Mutating a minibinder against Ribonuclease Y

The binder covers a surface of helices and loops on Ribonuclease Y from Spongiibacteraceae, where hydrophobic side chains lie among acidic residues and exposed backbone. Every structure here is modelled, and every effect on binding comes from a calculation, not a measurement.

Target sequence: MSNAHDLVSHTTSLISFPDVAIALNTALSKGDNSVQEVANIIERDPALTAALLRISNSASMNTGIEVTTVTRAISRLGYRQINEIVLGVEVAKSFNGLTNDLITIKDFWQHSLYCAVISKKIAKLCRGIDPGTAFTAGLLHDIGQLIIFSNLADESEEFLSKSILDFDGLSTYLCEKEVLGYDHTNVGLELAMRWDLPRALQECLYAHHEPDKISPTPDLVMVVHIANSLAVLAEIQSYTLKDAPEIDANAWLQLNIDPEKAAEILTDVKSEVEELLNVFIA

Starting binder: LQESLLNLFLRLLERVQRESQAYIERATDGDRGTAEYKAFKRYFGKDLDSYSPAELRAMAIRFVKKMR

In silico complex, binder last:
Amino acid sequence: MSNAHDLVSHTTSLISFPDVAIALNTALSKGDNSVQEVANIIERDPALTAALLRISNSASMNTGIEVTTVTRAISRLGYRQINEIVLGVEVAKSFNGLTNDLITIKDFWQHSLYCAVISKKIAKLCRGIDPGTAFTAGLLHDIGQLIIFSNLADESEEFLSKSILDFDGLSTYLCEKEVLGYDHTNVGLELAMRWDLPRALQECLYAHHEPDKISPTPDLVMVVHIANSLAVLAEIQSYTLKDAPEIDANAWLQLNIDPEKAAEILTDVKSEVEELLNVFIA
Amino acid sequence: LQESLLNLFLRLLERVQRESQAYIERATDGDRGTAEYKAFKRYFGKDLDSYSPAELRAMAIRFVKKMR
Repeated sequence: MSNAHDLVSHTTSLISFPDVAIALNTALSKGDNSVQEVANIIERDPALTAALLRISNSASMNTGIEVTTVTRAISRLGYRQINEIVLGVEVAKSFNGLTNDLITIKDFWQHSLYCAVISKKIAKLCRGIDPGTAFTAGLLHDIGQLIIFSNLADESEEFLSKSILDFDGLSTYLCEKEVLGYDHTNVGLELAMRWDLPRALQECLYAHHEPDKISPTPDLVMVVHIANSLAVLAEIQSYTLKDAPEIDANAWLQLNIDPEKAAEILTDVKSEVEELLNVFIA
Repeated sequence: LQESLLNLFLRLLERVQRESQAYIERATDGDRGTAEYKAFKRYFGKDLDSYSPAELRAMAIRFVKKMR
């Protein structure tokens, strides 16, 4: 397993693209679905139904009356947002089939959920960015790490040790490049291409650390890039941007967002993530 | 749970973020049988309770910033 393609080929022999995501995409492609037909696909899976309703009612999504049924969630959010959220949840749950001794399921998905919730909140401040797509982009941005940790435990111990023990040294993804010759963004992109995920998600998995790897940088990549840095603030309970990983100088300006809104964006994120976490660790 | 350096720092960050009295008491009680103490000693060569809560918080913050 010496390159990203071989890791992903091995991984996709162990876990499959989720059937519900296929069924939902197929149903929506016909163009004449009733709300009930789409809801029935989701409702075959009680855990997915619960996850969708919880996400739909989360503080960053919910601007009105609590929804208690899938049909009501579809009516509030629309088919596109529902499809993107279902894709994210189901792809994320497929990765529970990969095991590793380096990060717990709880620790991994907690960070991923911070990024998902924050990405969604940033997207709602922008025009032209679907909040469901932003949620899923944030949720899945680091799945390449799970593939690396599952397959390359010894190499992972090496680059993690380099990163942690040299406080003035390179960030972890750069240590991945030194040890492996590639990083988790390359592995994530390879999986996203193999599973034919939407191009917007492919771009976010690839470029969330280095947005200028795609020129011009898509707005959604900037959303996830900022969200990943703000997730650190949420994780360390800080509201000061100086405490966050460096954000691309153009990211806030490109999205037309005042950086001083960071504290507002972070409001209630911890409690919202705590509510959602059980969906992914049960 | 198998102990790894990543899991150690994520758990330390969770415990130290609030600088809670419970964490301080545990560190100063020298409960060196916990998984966190053993893993910390293995990787850093020093006992966890040889660091102040503020130092541990700074270490955990640096780690999280580098990992994300």

The binder has three helices and 68 residues; all residues numbered above 100 belong to the target. Each candidate is made from, and compared with, the working design, meaning the best so far. Its mutations are kept only where stated.

1. What does F63→N/R68→T do at the binder's C-terminal end? Prediction: The candidate scores far below the starting design. F63, in helix 3, lies against target I164, while R68 contacts H111, N228 and V232 and forms a salt bridge with E235. The mutant cannot be placed reliably, so its contacts are unknown, but smaller polar side chains plausibly fill these sites poorly.

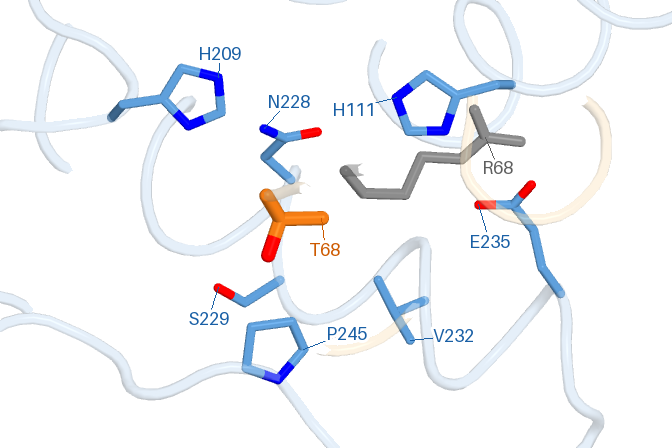
R68→T near target H111, V232 and E235, with the old side chain gray, the new one orange and target residues blue. Only one of the repeated predictions is pictured each time, with dashes for its possible hydrogen bonds; some don't hold up in repeat predictions, and the text doesn't count them.

2. How does R62→A/K65→R in helix 3 fare? Prediction: The pair is expected to be harmless, with no gain. Alanine gives up R62's contact with target F167, and position 65 trades packing against D243 and P245 for hydrogen bonds to the backbone of D243 and A244. Binder K66 shifts its packing from S163 to F167, which may compensate.

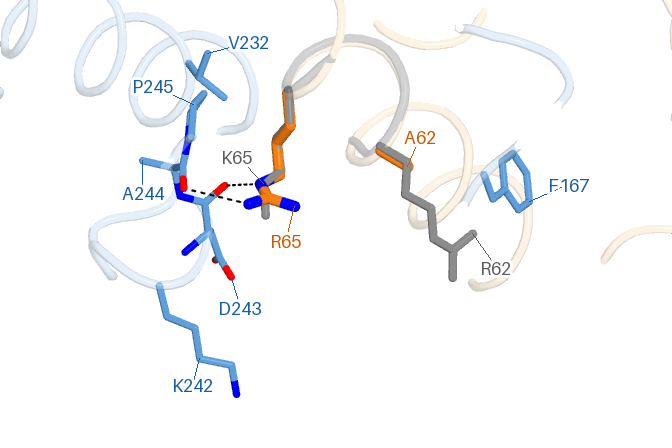
R62→A/K65→R with target F167, D243, A244 and P245.

3. What follows from M67→Y/R68→N in the last two residues? Prediction: This candidate underperforms in silico. M67 rests on target L160 and T172, and R68 reaches H111 and E235. No dependable pose emerges for the mutant. Asparagine lacks arginine's reach and charge, and tyrosine is less pliable than methionine, so either could contribute.

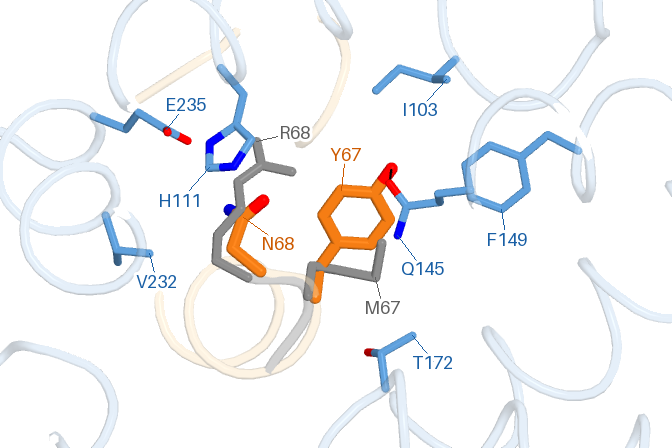
M67→Y/R68→N with target H111, T172, V232 and E235.

4. What happens when K65→L/K66→M replaces two lysines in helix 3? Prediction: The candidate comes out far behind. K65 lies against target D243 and P245, and K66 hydrogen-bonds to the backbone of S163 and D166. The mutant's placement is uncertain, but neither new side chain offers a positive charge or a hydrogen-bond donor, which this acidic region may favor.

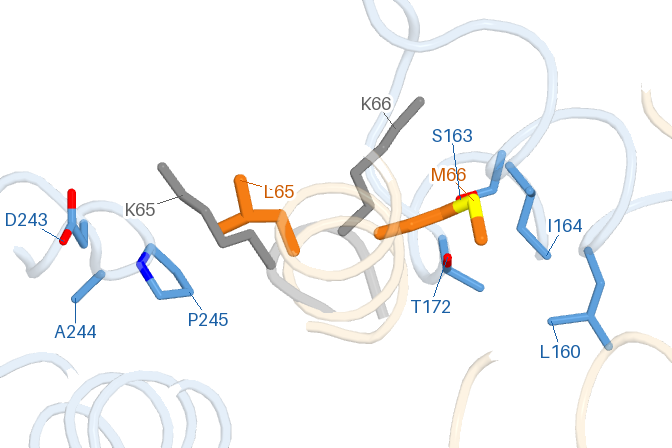
K65→L/K66→M, laid onto the earlier design's pose, with target S163, T172, D243 and P245.

5. Where does S4→V/R68→T rank? Prediction: It falls far below the working design. S4, in helix 1, hydrogen-bonds to the backbone of target L102, which valine's side chain cannot do, and threonine cannot replace R68's salt bridge. No reliable pose is found. R68→T also appears in candidate 1, making it a suspect, though it is never tested alone.

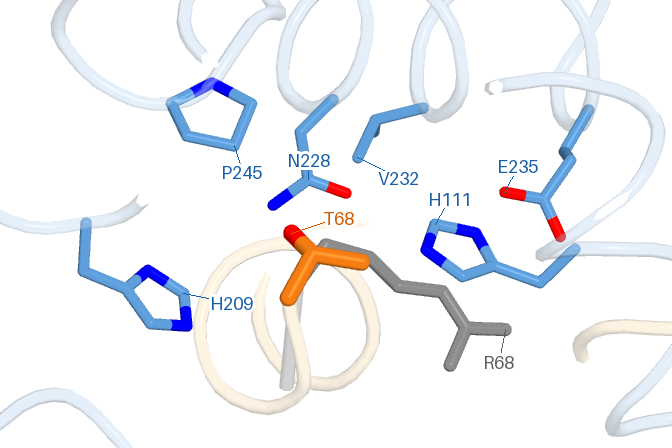
R68→T with target H111, N228, V232 and E235.

6. How does helix 1 respond to L6→F/Q17→M? Prediction: The candidate scores about level with the working design. Of L6's target partners, I103, F149 and L160, phenylalanine keeps only I103. Methionine stays against Q237 but loses Q17's hydrogen bond to the E235 backbone. The lost contacts appear dispensable in this setting.

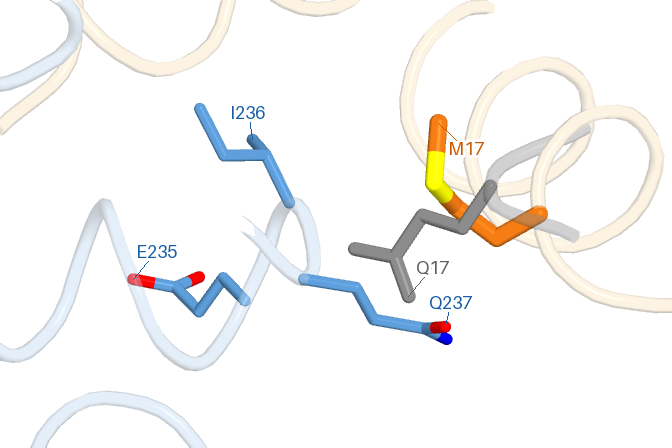
Q17→M beside target E235, I236 and Q237.

7. What is the effect of L5→F/F63→V? Prediction: Computed binding hardly changes. Position 5 loses its contact with target I164, while V63 retains its own. Binder M67 leaves L160 and T172, but V64 gains I236 and K65 gains A244. An aromatic ring thus seems unnecessary at position 63, where a smaller hydrophobic residue can serve.

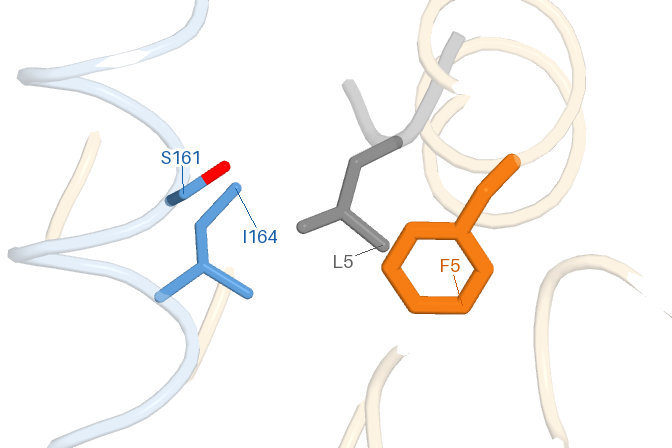
L5→F near target S161 and I164.

8. What comes of F40→H/R68→Y? Prediction: The candidate far outperforms the working design in silico and takes its place. In helix 2, H40 grazes target L165, where F40 has no stable contact. Y68 loses arginine's salt bridge but stays against H111 and V232, and its backbone bonds to H209 as well as N228. The binder shifts, bringing S4 to target D107 and L8 to L102. A broad ring may suit the H111 site, but neither mutation can be credited alone.

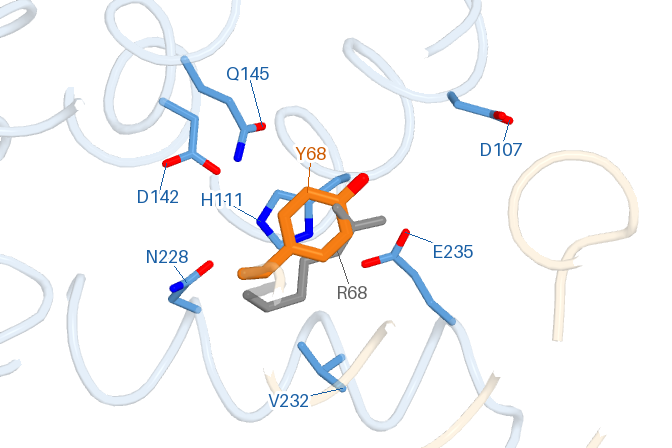
R68→Y among target H111, N228, V232 and E235.

9. How does L5→I/F9→H in helix 1 compare? Prediction: The pair is expected to be very harmful. F9 packs against target I164, which histidine only brushes, and position 5 loses its faint contacts with D107 and E235. The pose moves, separating binder L8 from L102. A more polar ring is probably a poorer partner for hydrophobic I164.

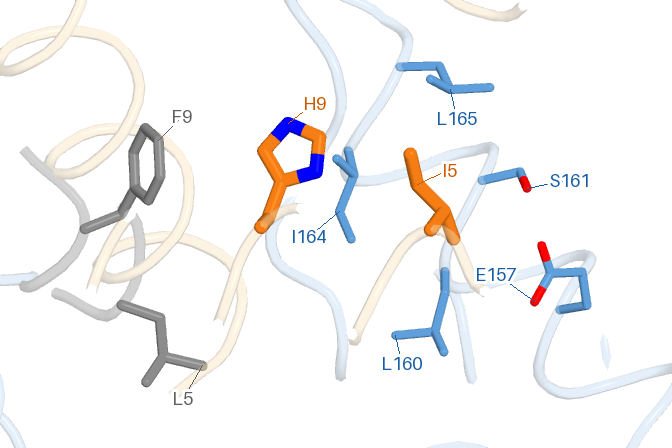
L5→I/F9→H, with the old binder laid onto the new pose, near target L160, I164 and L165.

10. What does R11→Y/R15→K do farther along helix 1? Prediction: The candidate comes out behind. Position 11 exchanges a hydrogen bond to the backbone of target D101 for one to E157. K15 forms a salt bridge with E157, replacing R15's packing against E158 and S161. Binder V16 and Y23 lose contacts along I164 to D166, which may outweigh the new polar pairings.

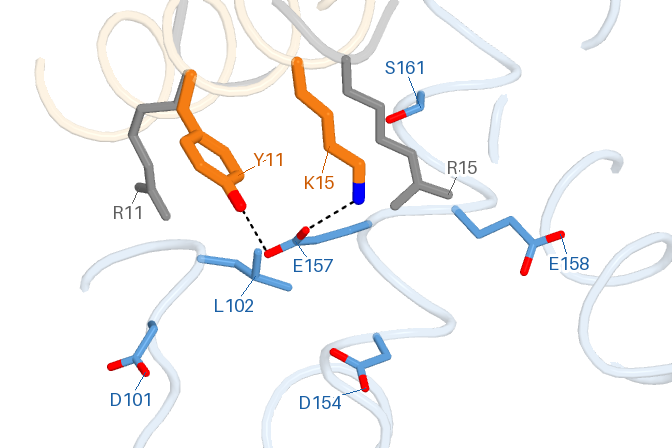
R11→Y/R15→K with target D101, E157, E158 and S161.

11. How does E19→V/A39→I, in helices 1 and 2, turn out? Prediction: It scores far below the working design. E19 only skims target S161 and L165, and V19, A39 and I39 all lack a stable target contact. Binder R15 loses its packing and Y23 its hydrogen bond to D166, but the mutated residues' own contacts do not explain so large a drop.

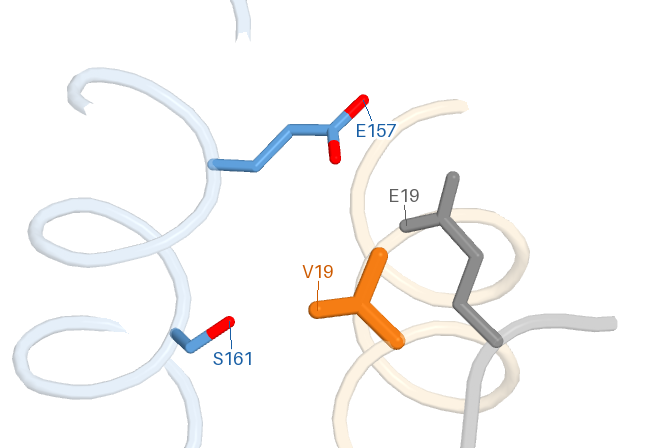
E19→V, with the old binder laid onto the new pose, near target E157 and S161.

12. What results from L12→M/H40→Y? Prediction: In silico, the candidate underperforms. M12 keeps leucine's target partners, E157, L160 and I164, and Y40 meets L165 more fully than histidine does. However, binder R15 loses E158 and S161, and V16 loses I164. Closer packing in one place may loosen it in another.

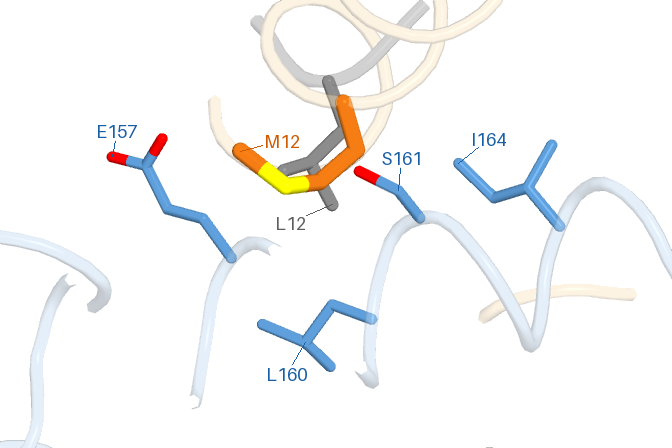
L12→M with target E157, L160, S161 and I164.

13. Where does Q2→S/Y23→W rank? Prediction: It comes out far ahead and becomes the working design. Near the N terminus, S2 hydrogen-bonds to target D107, replacing Q2's packing against Q110. In helix 1, W23 gives up tyrosine's contacts with L165 and D166. Binder F9 gains F167, and R15 forms a salt bridge with E157. A hydroxyl suits aspartate, but the benefit could also stem indirectly from tryptophan.

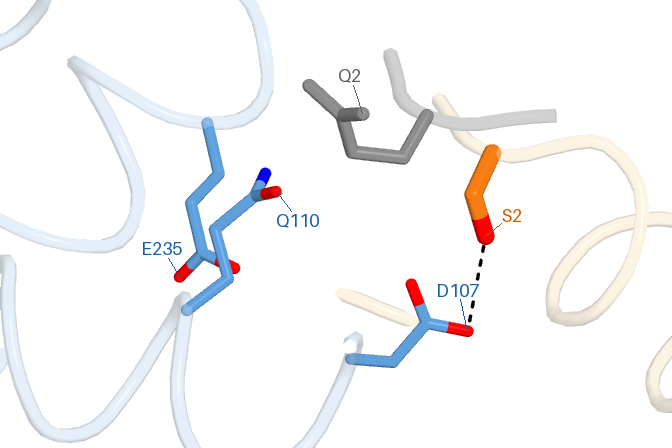
Q2→S with target D107, Q110 and E235.

14. What happens with Y43→A/I61→V, in helices 2 and 3? Prediction: This candidate underperforms badly in silico. Y43 hydrogen-bonds to the backbone of target I164 and leans on L165, whereas alanine reaches neither. Binder A39 and R42 also lose L165. Since V61 keeps isoleucine's contact with I236, removing the ring is the likelier cause.

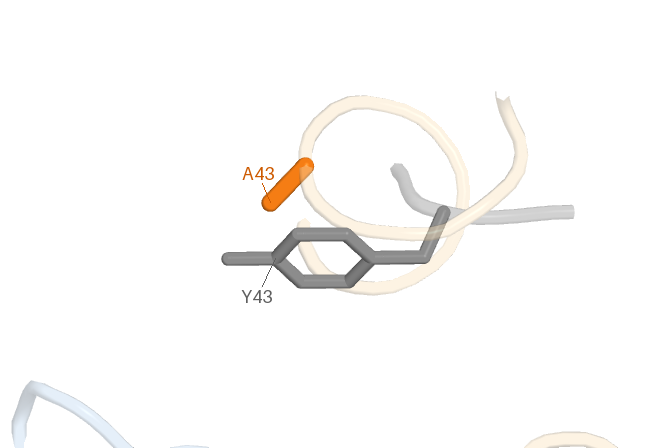
Y43→A, with the old binder laid onto the new pose and no target residue close enough to draw.

15. How does Y43→F/Y68→R fare? Prediction: It comes out roughly even with the working design. F43 loses tyrosine's hydrogen bond but lies against target L165 and F167, suggesting that the ring matters more than the hydroxyl. R68 drops I103, keeps H111 and V232, and restores the E235 salt bridge. This cautions against crediting candidate 8's gain to tyrosine alone.

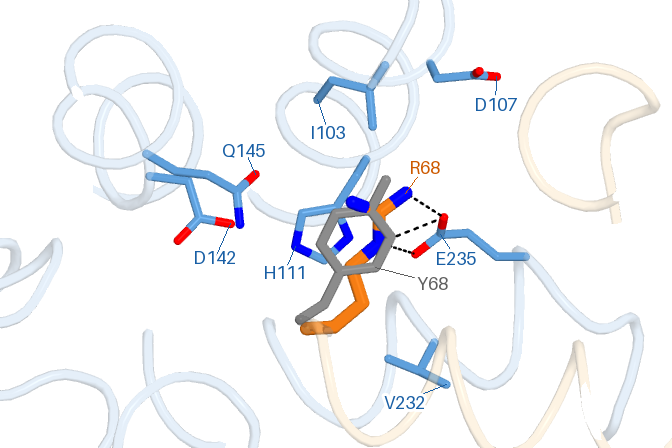
Y68→R with target I103, H111, V232 and E235.

16. What is the effect of L5→T/Y68→A? Prediction: The pair is strongly harmful to modelled binding. L5 sits against target I103 and D107, while threonine only grazes D107. A68 makes a backbone hydrogen bond to H209 but loses tyrosine's contacts with I103, H111, N228 and V232. Reduced packing at both ends of the chain probably contributes.

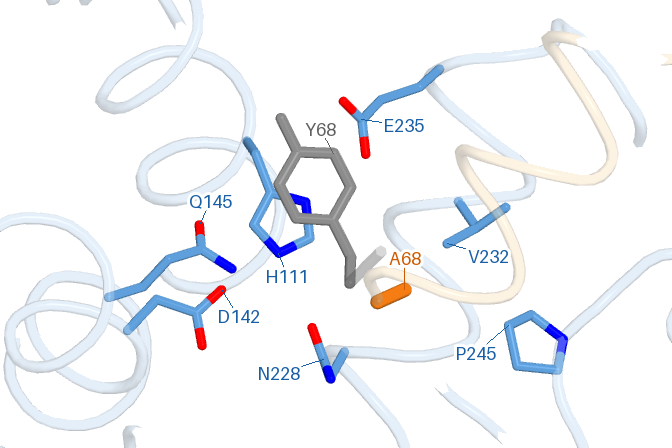
Y68→A with target H111, N228 and V232.

17. What follows from M59→I/Y68→N? Prediction: The candidate scores far below the working design. In helix 3, M59 rests on target F167, whereas I59 merely brushes I164. N68 keeps H111 and V232, adding a hydrogen bond to H111, but loses I103. Binder F9 also leaves F167, and A39 and R42 leave L165, so poorer hydrophobic coverage may be responsible.

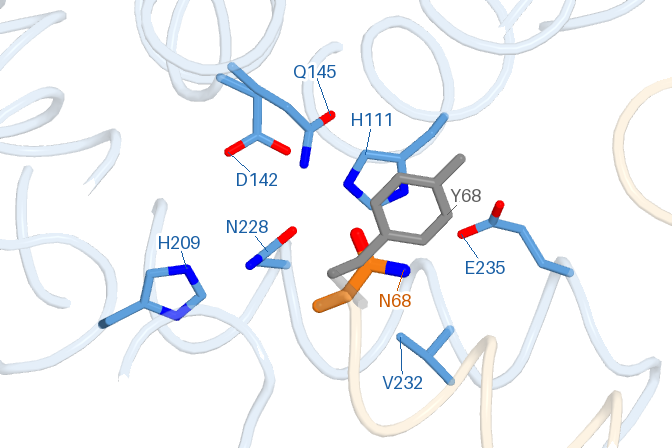
Y68→N with target H111, H209, N228 and V232.

The best design overall is candidate 13, which carries Q2→S/Y23→W/F40→H/R68→Y. It scores far above the start, and its interface is predicted with confidence.

Final binder: LSESLLNLFLRLLERVQRESQAWIERATDGDRGTAEYKAHKRYFGKDLDSYSPAELRAMAIRFVKKMY

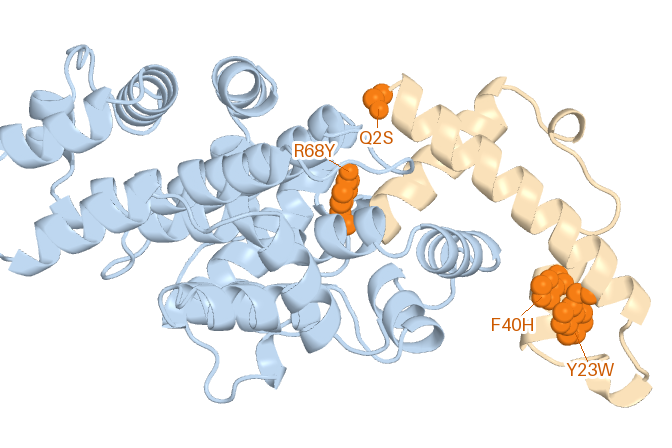
The final complex, with the target pale blue, the binder pale orange and side chains that differ from the start as orange spheres.

What does this target want from a binder? Because the mutations come in pairs, preferences at single positions are inferences. The predictions favor broad hydrophobic coverage of target L160, I164, L165 and F167, supplied by binder F9, L12, V16, Y43, M59, F63 and M67. An aromatic ring appears useful at 43, while valine is tolerated at 63 in the starting design.

Around that patch, they favor hydrogen-bond donors and positive charge: serines at 2 and 4 for target D107, arginines at 11 and 15 for E157, a basic residue at 65 near D243, and lysine at 66 for the backbone around S163 and D166. Position 68 does best with a large side chain, tyrosine or arginine, spanning H111 and V232.

The predictions disfavor pairs that shorten residue 68, remove the ring at 43, make 9 more polar, or replace both lysines at 65 and 66 with hydrophobic residues. Even peripheral changes, such as valine at 19 with isoleucine at 39, can cost much of the predicted binding.